Researcher: A phenylalanine sits near the C-terminus of our target, a DUF6894 domain-containing protein from Alphaproteobacteria. Facing it is an 81-residue helical minibinder.

The target is: MGRFYFHVRAGDEITLDEEGTELPDLSAAEDEAVLAARELLAEAIKSGTPEVSEVLVIADEVGRPLSTVPLETVLPRFLKK

The starting binder is: SVRALLRRIIELLERMTDPASQNVLKEFRRMEGDEEMPPLEMITFIHTVFGSLVRDMPPEGLEEGERLMAEVERMHAALAN

Predicted complex (target, then binder):
């Protein structure tokens, strides 16, 4: 078990996850990040801005990056540039 | 088929006037035009995006939206396994 933080990076800006989520391991955190990426994509489409260049960054309690999930990885081919 | 289901979802969205439905309609039309998109990728995208849309769907489309979403769930489960 550990607490994982799912930050969103867009270019030079980062939106911090201040709450974090208690999950069994990094593999579980990566699965959660994929689901979060899909929800972000859905919200972008509903808002009329389907261009996504954000990256989810999975971090530990001290802010060390453990893994990344680019939103591009959940894009269907017709939305990729 | 996934494409027949997509056509029915598009027909519902064409009757909706809210901005989110219209934004999703735009992308679903683009997806319909991608004749090479694999069915699994297509149903996964529909499941994510239409699922998100239906949660906030106006009353005018909610009953039909929920019926279509049930079909999406069945087809997604069938193709994902």
């Amino acid at each position: 078990m550990g607490r994982f933080y799912f930050h969103v990076r867009a270019g030079d800006e980062i939106t911090l996850d201040e709450e974090g989520t208690e999950l069994p391991d990094l593999s579980a955190a990566e699965d959660e990040a994929v689901l979060a990426a899909r929800e972000l994509l859905a919200e972008a489409i509903k808002s009329g801005t389907p261009e996504v260049s954000e990256v989810l960054v999975i971090a530990d309690e001290v802010g060390r990056p453990l893994s990344t999930v680019p939103l591009e990885t959940v894009l269907p081919r017709f939305l990729k540039k | 088929s996934v494409r027949a289901l997509l056509r029915r979802i598009i027909e519902l969205l064409e009757r909706m006037t809210d901005p989110a439905s219209q934004n999703v309609l735009k992308e679903f039309r683009r997806m319909e035009g991608d004749e090479e998109m694999p069915p699994l990728e297509m149903i996964t995208f529909i499941h994510t995006v239409f699922g998100s849309l239906v949660r906030d769907m106006p009353p005018e489309g909610l009953e039909e939206g929920e019926r279509l979403m049930a079909e999406v769930e069945r087809m997604h489960a069938a193709l994902a396994n």

How do they meet?

Modeller: That residue, Phe78, forms a nonpolar patch with the target's Ile45, Pro76 and Leu79. Nearby lie its charged Arg38, Glu39, Glu43 and Lys46. The binder covers both areas with helices 2 and 3. All structures and binding effects here are computed from a model's judgement of the interface, not measured.

Researcher: Mutations are always in the binder, and three-letter names mean target residues unless we say otherwise. The baseline is the best design so far. What about asparagine 23 to leucine, arginine 30 to methionine and phenylalanine 45 to tryptophan?

Modeller: On helix 2, the asparagine and arginine hydrogen-bond to the backbones of Lys46 and Phe78, respectively. On helix 3, the phenylalanine covers the nonpolar patch. Predicted binding is weaker. Both bonds disappear, and tryptophan leaves Ile45 and Leu79 for Arg38, Leu41 and Val74. Either change could contribute.

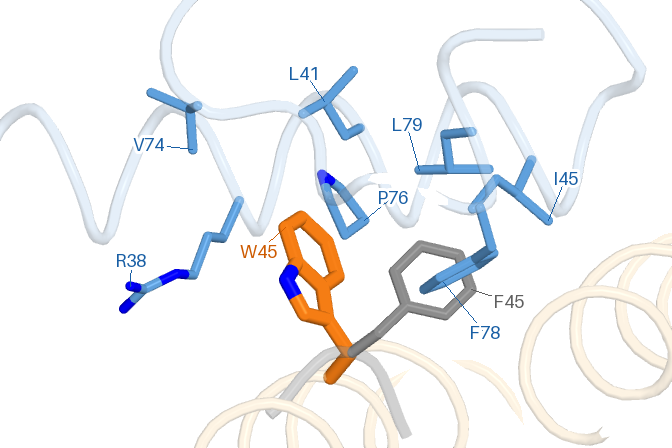
Phenylalanine 45 to tryptophan near Ile45 and Phe78, with the old side chain gray, the new one orange and target residues blue. Here and below, any dashes link polar atoms that lie close in one sampled model; the text goes by what most predictions agree on, which may be fewer bonds.

Researcher: And methionine 37 to isoleucine, phenylalanine 45 to tyrosine and threonine 48 to serine?

Modeller: The loop methionine touches Phe78, the phenylalanine the patch, and the helix 3 threonine Arg38. This variant ranks worse. Isoleucine and tyrosine keep those partners, but serine only grazes Arg38, and binder Arg30 loses Phe78. The sparser packing may be responsible.

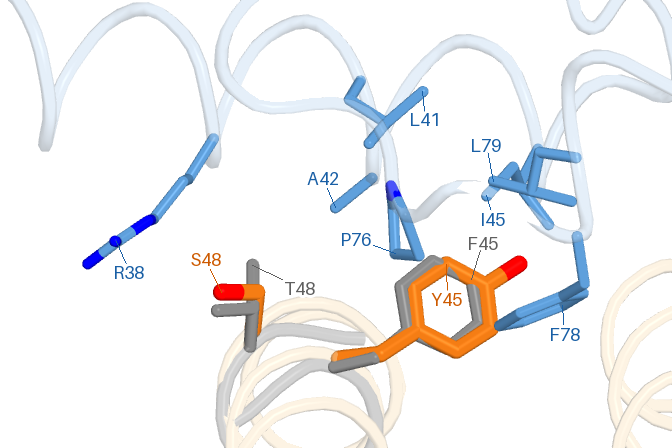
Phenylalanine 45 to tyrosine and threonine 48 to serine, with Arg38, Ile45 and Phe78.

Researcher: What of asparagine 23 to valine, arginine 30 to leucine and leucine 53 to tyrosine?

Modeller: The first two make those backbone bonds, while the helix 3 leucine brushes Lys46. Computed binding goes down sharply. No reliable arrangement emerges, so blaming the loss of hydrogen-bonding groups is only a guess.

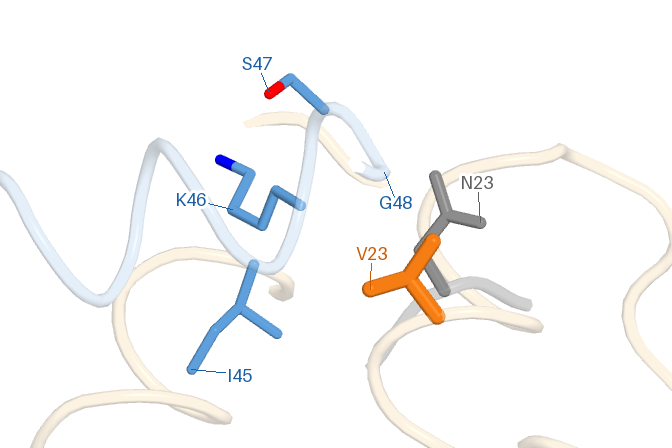
Asparagine 23 to valine beside Lys46 and Gly48.

Researcher: How about glutamate 27 to phenylalanine, arginine 30 to methionine and phenylalanine 45 to histidine?

Modeller: The helix 2 glutamate lies against Ile45, the arginine bonds to Phe78, and the phenylalanine spans the patch. Predicted binding is much stronger, making this the baseline. The new ring at 27 reaches Ile45, Pro76, Phe78 and Leu79, methionine touches Phe78 and Leu79, and histidine keeps only Pro76. Replacing a charge with a ring against nonpolar surface plausibly helps, though no mutation is isolated.

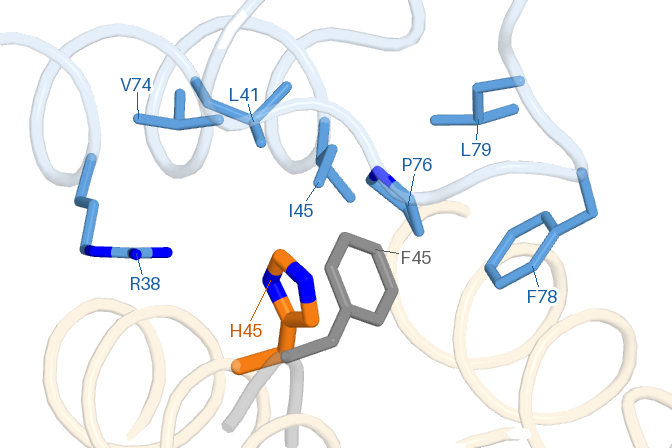
Phenylalanine 45 to histidine, with Ile45, Pro76 and Phe78.

Researcher: What happens with glutamate 41 to aspartate, threonine 48 to tyrosine and proline 58 to glycine?

Modeller: The helix 3 glutamate skims Pro76, the threonine meets Arg38 and Glu39, and the loop proline has no lasting contact. The set is predicted to impair binding. Tyrosine touches Arg38 and Leu41, aspartate and glycine have no steady partner, and binder Asp56 nears Glu43. Charge repulsion or a looser loop might be the cost.

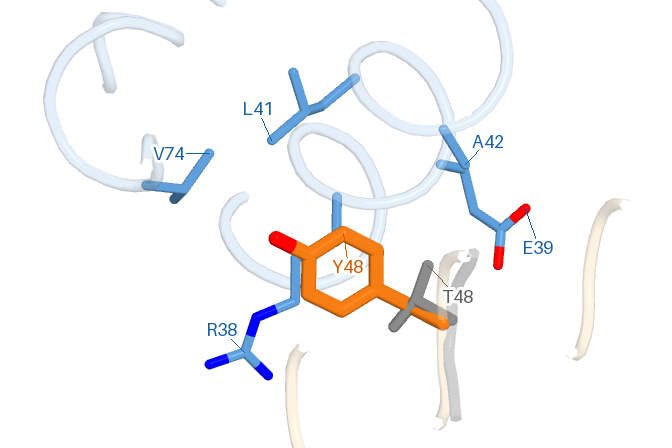
Threonine 48 to tyrosine among Arg38, Glu39 and Leu41.

Researcher: And valine 24 to arginine, phenylalanine 27 to tryptophan and threonine 48 to methionine?

Modeller: The helix 2 valine rests on Lys46, the phenylalanine on the patch, and the threonine on Arg38 and Glu39. The variant ranks far worse and cannot be placed with confidence. Positive charge beside Lys46 and crowding by tryptophan are possible causes.

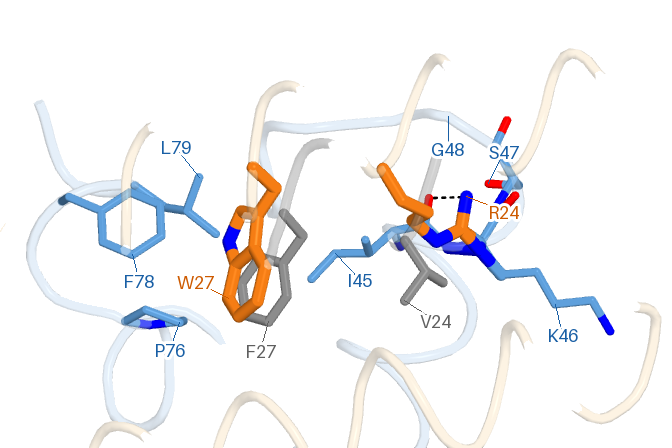
Phenylalanine 27 to tryptophan and valine 24 to arginine, with Lys46 and Phe78.

Researcher: What about asparagine 23 to methionine, methionine 31 to phenylalanine and histidine 45 to tryptophan?

Modeller: The asparagine bonds to Lys46, the helix 2 methionine touches Phe78, and the histidine touches Pro76. Predicted binding is much weaker. Both new rings reach additional residues, but the backbone bond goes and binder Val49 loses Ile45. The added bulk may disturb the fit.

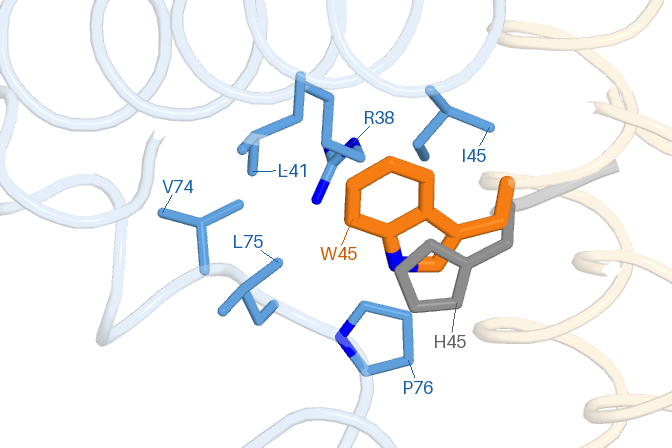
Histidine 45 to tryptophan near Arg38, Leu41, Val74 and Pro76.

Researcher: Then asparagine 23 to glutamine, methionine 30 to tryptophan and methionine 31 to threonine?

Modeller: The asparagine holds the Lys46 backbone, and both methionines lie against Phe78. Computed binding goes down. The replacements keep their packing partners, but glutamine, perhaps too long, misses the hydrogen bond, and binder Met37 leaves Phe78.

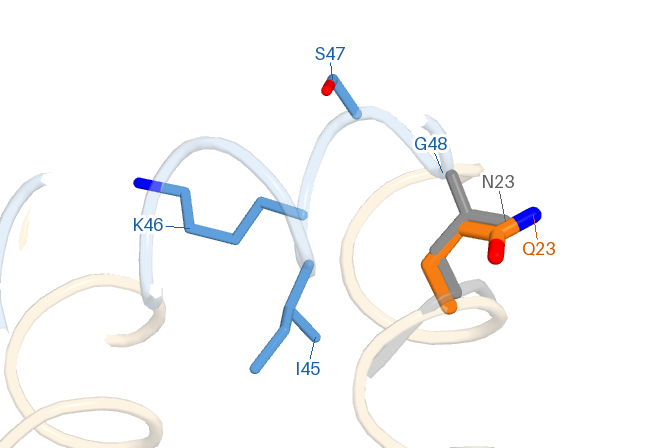
Asparagine 23 to glutamine beside Lys46 and Gly48.

Researcher: How do proline 38 to serine, threonine 44 to isoleucine and threonine 48 to tyrosine fare?

Modeller: The loop proline has no steady partner. Both helix 3 threonines touch Arg38, and the one at 48 also meets Glu39. This variant ranks better and becomes the baseline. Isoleucine and tyrosine keep those partners, serine has none, and binder Asp34 gains Phe78. Larger side chains may cover the hydrocarbon stem of Arg38 better, but the same tyrosine appears in an earlier losing variant, so context seems to matter.

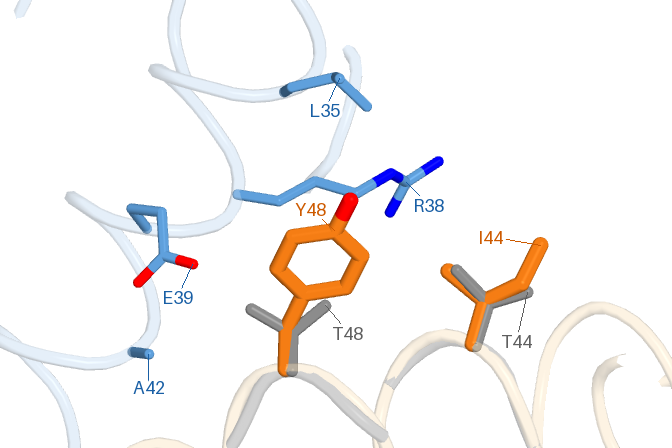
Threonine 48 to tyrosine and threonine 44 to isoleucine, with Arg38 and Glu39.

Researcher: And asparagine 23 to histidine, methionine 30 to arginine and histidine 45 to tyrosine?

Modeller: The asparagine bonds to Lys46, the methionine covers Phe78 and Leu79, and the histidine meets Pro76. Computed binding goes down steeply. The new residues make backbone hydrogen bonds to Lys46, Gly48, Phe78 and Val74. However, position 30 loses Leu79, binder Ile44 loses Arg38 and binder Tyr48 loses Glu39. The bonds apparently fail to repay that packing.

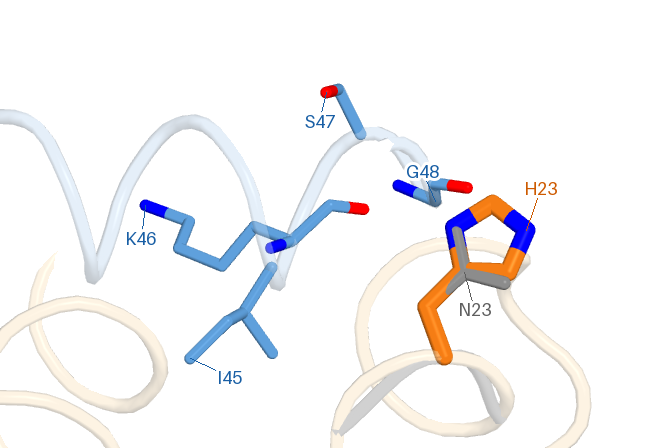
Asparagine 23 to histidine beside Lys46, Ser47 and Gly48.

Researcher: What of phenylalanine 27 to valine, methionine 31 to glutamine and serine 52 to asparagine?

Modeller: The phenylalanine spans the patch, the methionine touches Phe78, and the helix 3 serine hydrogen-bonds to Glu43 and Lys46. Predicted binding is weaker. Asparagine adds a bond to Glu39 but loses the one from its own backbone to Lys46. Valine misses Pro76 and glutamine puts a polar group by Phe78, so poorer nonpolar cover is a likely factor.

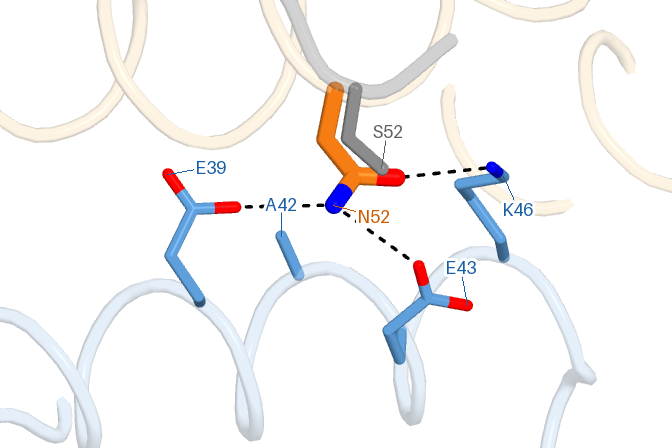
Serine 52 to asparagine among Glu39, Glu43 and Lys46.

Researcher: How about methionine 31 to tryptophan, methionine 37 to tryptophan and aspartate 56 to tyrosine?

Modeller: Both methionines touch Phe78, and the helix 3 aspartate forms a salt bridge with Lys46. These mutations are predicted to impair binding severely. Without a trustworthy structure, I can only suspect crowding around Phe78 and the missing charge.

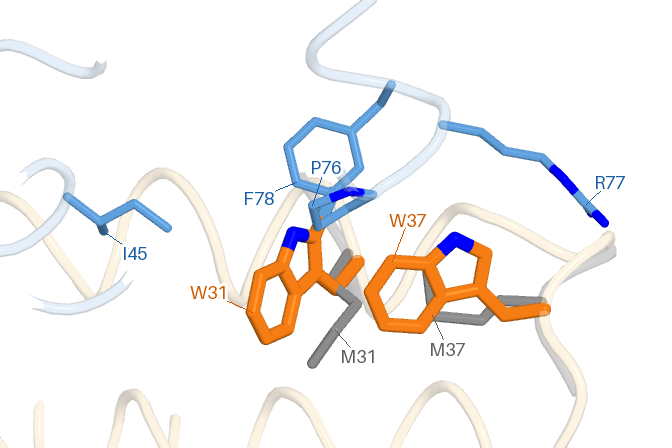
Methionines 31 and 37 to tryptophan around Pro76 and Phe78.

Researcher: And alanine 20 to lysine, isoleucine 44 to serine and serine 52 to glycine?

Modeller: The helix 2 alanine grazes Lys46, the isoleucine rests on Arg38, and the serine bonds to Glu43 and Lys46. This ranks far worse. Lysine reaches Lys46, but position 44 lets go and glycine keeps only the backbone bond. Those losses probably matter, and glycine may also loosen the helix.

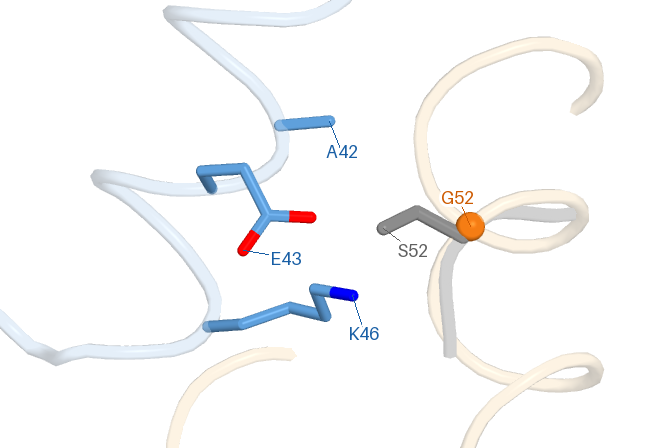
Serine 52 to glycine, with Ala42, Glu43 and Lys46.

Researcher: What follows from isoleucine 44 to tryptophan, histidine 45 to methionine and leucine 53 to tyrosine?

Modeller: They touch Arg38, Pro76 and, faintly, Lys46, respectively. Predicted binding is far weaker. Those partners persist, so the direct contacts explain little. Elsewhere, binder Tyr48 bonds to Arg38 but loses Glu39, binder Val49 loses Ala42, and binder Asp56 approaches Glu43, suggesting that helix 3 sits less well.

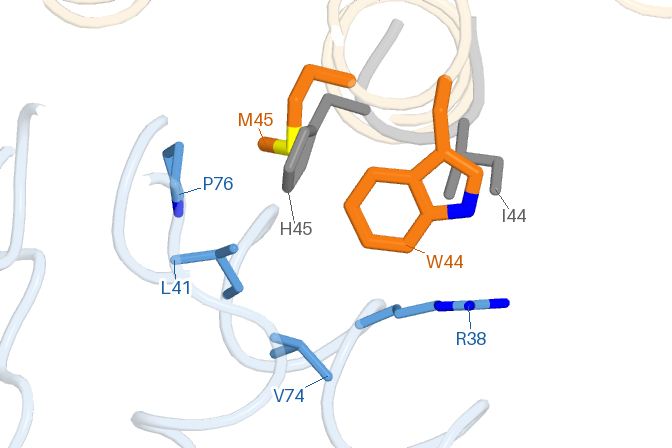
Histidine 45 to methionine and isoleucine 44 to tryptophan, with Arg38 and Pro76.

Researcher: Then asparagine 23 to histidine, histidine 45 to tyrosine and methionine 75 to leucine?

Modeller: The first two meet Lys46 and Pro76, while the helix 4 methionine has no stable contact. Computed binding goes down a long way. The extra bonds to Gly48 and Val74 return, as do the packing losses at Arg38 and Glu39. That casts suspicion on the recurring pair of mutations without separating them.

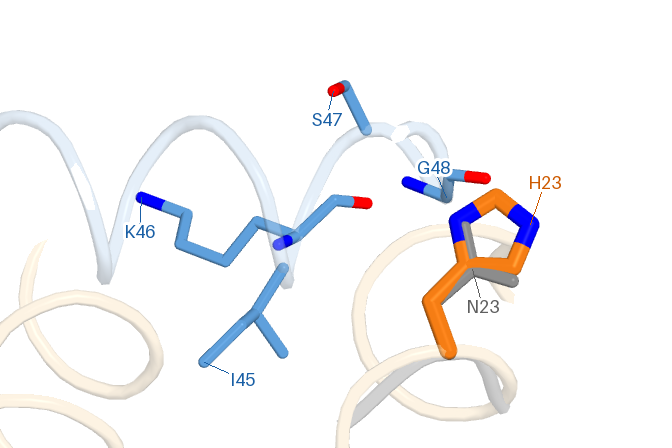
Asparagine 23 to histidine, with Ile45 through Gly48.

Researcher: What about methionine 30 to arginine, glycine 33 to alanine and tyrosine 48 to aspartate?

Modeller: The methionine covers Phe78 and Leu79, the helix 2 glycine has no regular partner, and the tyrosine covers Arg38 and Glu39. The variant ranks worse. Aspartate forms a salt bridge with Arg38 and arginine bonds to the Phe78 backbone, but they give up Glu39 and Leu79, and binder Ile44 loses Arg38. Again, packing seems worth more.

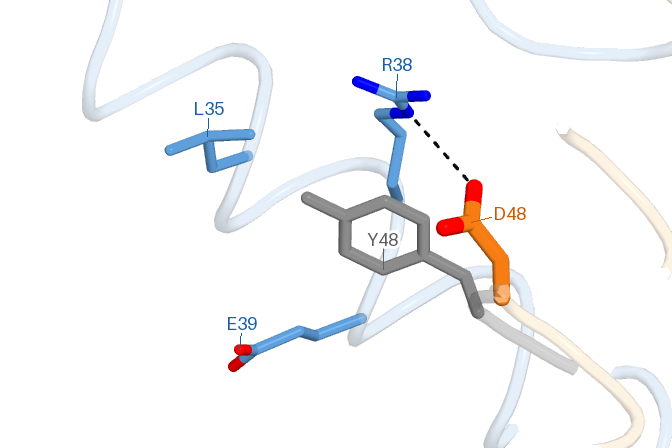
Tyrosine 48 to aspartate near Leu35, Arg38 and Glu39.

Researcher: And phenylalanine 27 to tyrosine, methionine 31 to alanine and tyrosine 48 to histidine?

Modeller: The originals touch the whole patch, Phe78, and Arg38 with Glu39, respectively. The combination is predicted to impair binding. Only Glu39 drops out as a partner, which explains little. A hydroxyl in nonpolar surroundings or the smaller side chains could be costly.

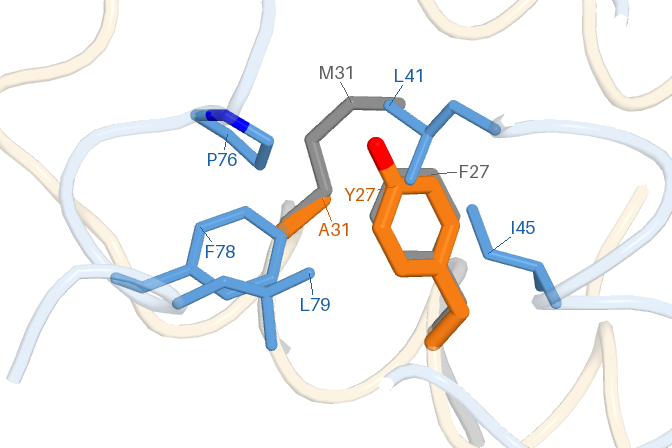
Phenylalanine 27 to tyrosine and methionine 31 to alanine, with Ile45, Pro76 and Phe78.

Researcher: How about phenylalanine 27 to leucine, methionine 30 to isoleucine and glutamate 41 to methionine?

Modeller: The phenylalanine spans the patch, the methionine meets Phe78 and Leu79, and the glutamate skims Pro76. Predicted binding is much weaker. Leucine misses Pro76, isoleucine misses Leu79, and the new methionine finds no steady partner. Binder Glu36 also loses its salt bridge to Arg77. Incomplete cover of the patch probably contributes.

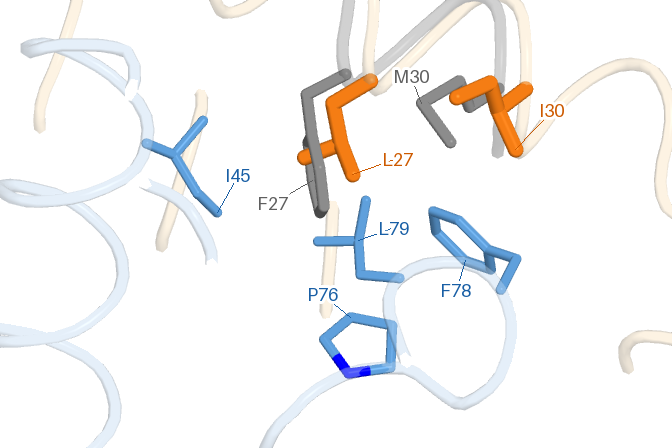
Phenylalanine 27 to leucine and methionine 30 to isoleucine, with Pro76, Phe78 and Leu79.

Researcher: And asparagine 23 to lysine, valine 49 to aspartate and serine 52 to tyrosine?

Modeller: The asparagine and serine both bond to Lys46, and the helix 3 valine sits on Ala42 and Ile45. Computed binding goes down heavily, leaving no dependable placement. A buried charge, repulsion from Lys46 or an oversized ring could each be responsible.

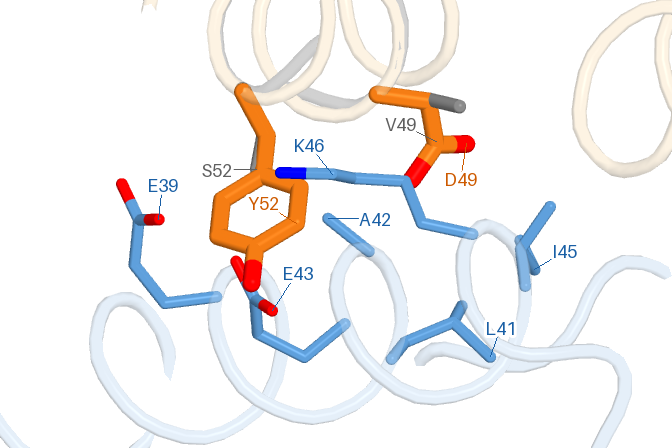
Serine 52 to tyrosine and valine 49 to aspartate, laid onto the baseline's pose near Ala42, Ile45 and Lys46.

Researcher: Which design is best overall?

Modeller: The binder carrying Phe27, Met30, Ser38, Ile44, His45 and Tyr48. It ranks far better than the start, with a confidently predicted interface.

Its sequence is: SVRALLRRIIELLERMTDPASQNVLKFFRMMEGDEEMSPLEMIIHIHYVFGSLVRDMPPEGLEEGERLMAEVERMHAALAN

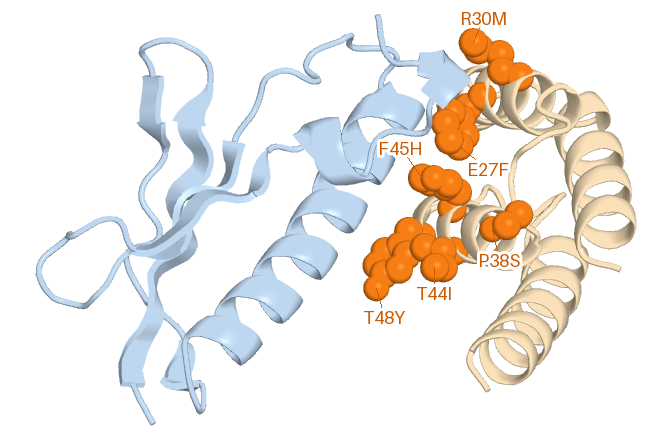
The final complex, with the target pale blue, the binder pale orange and side chains that differ from the start as orange spheres.

Researcher: So what does this target want from a binder?

Modeller: The mutations come in groups, so individual preferences are inferences. The predictions favor nonpolar cover over Ile45, Pro76, Phe78 and Leu79, supplied by the binder's phenylalanine at 27 and flexible methionines at 30, 31 and 37, with histidine at 45 beside them. Along helix 3, they favor isoleucine 44 and tyrosine 48 against Arg38, and a small nonpolar valine 49 against Ala42 and Ile45.

Around Lys46, they favor short polar side chains: the binder's asparagine 23, serine 52 and aspartate 56. Its arginine 55 and glutamate 36 pair with Glu39 and Arg77, though neither is varied.

They disfavor combinations that shrink or enlarge the binder's ring at 27, put tryptophan or tyrosine at 45, strip the polar partners from Lys46, or gain hydrogen bonds and salt bridges at the expense of packing.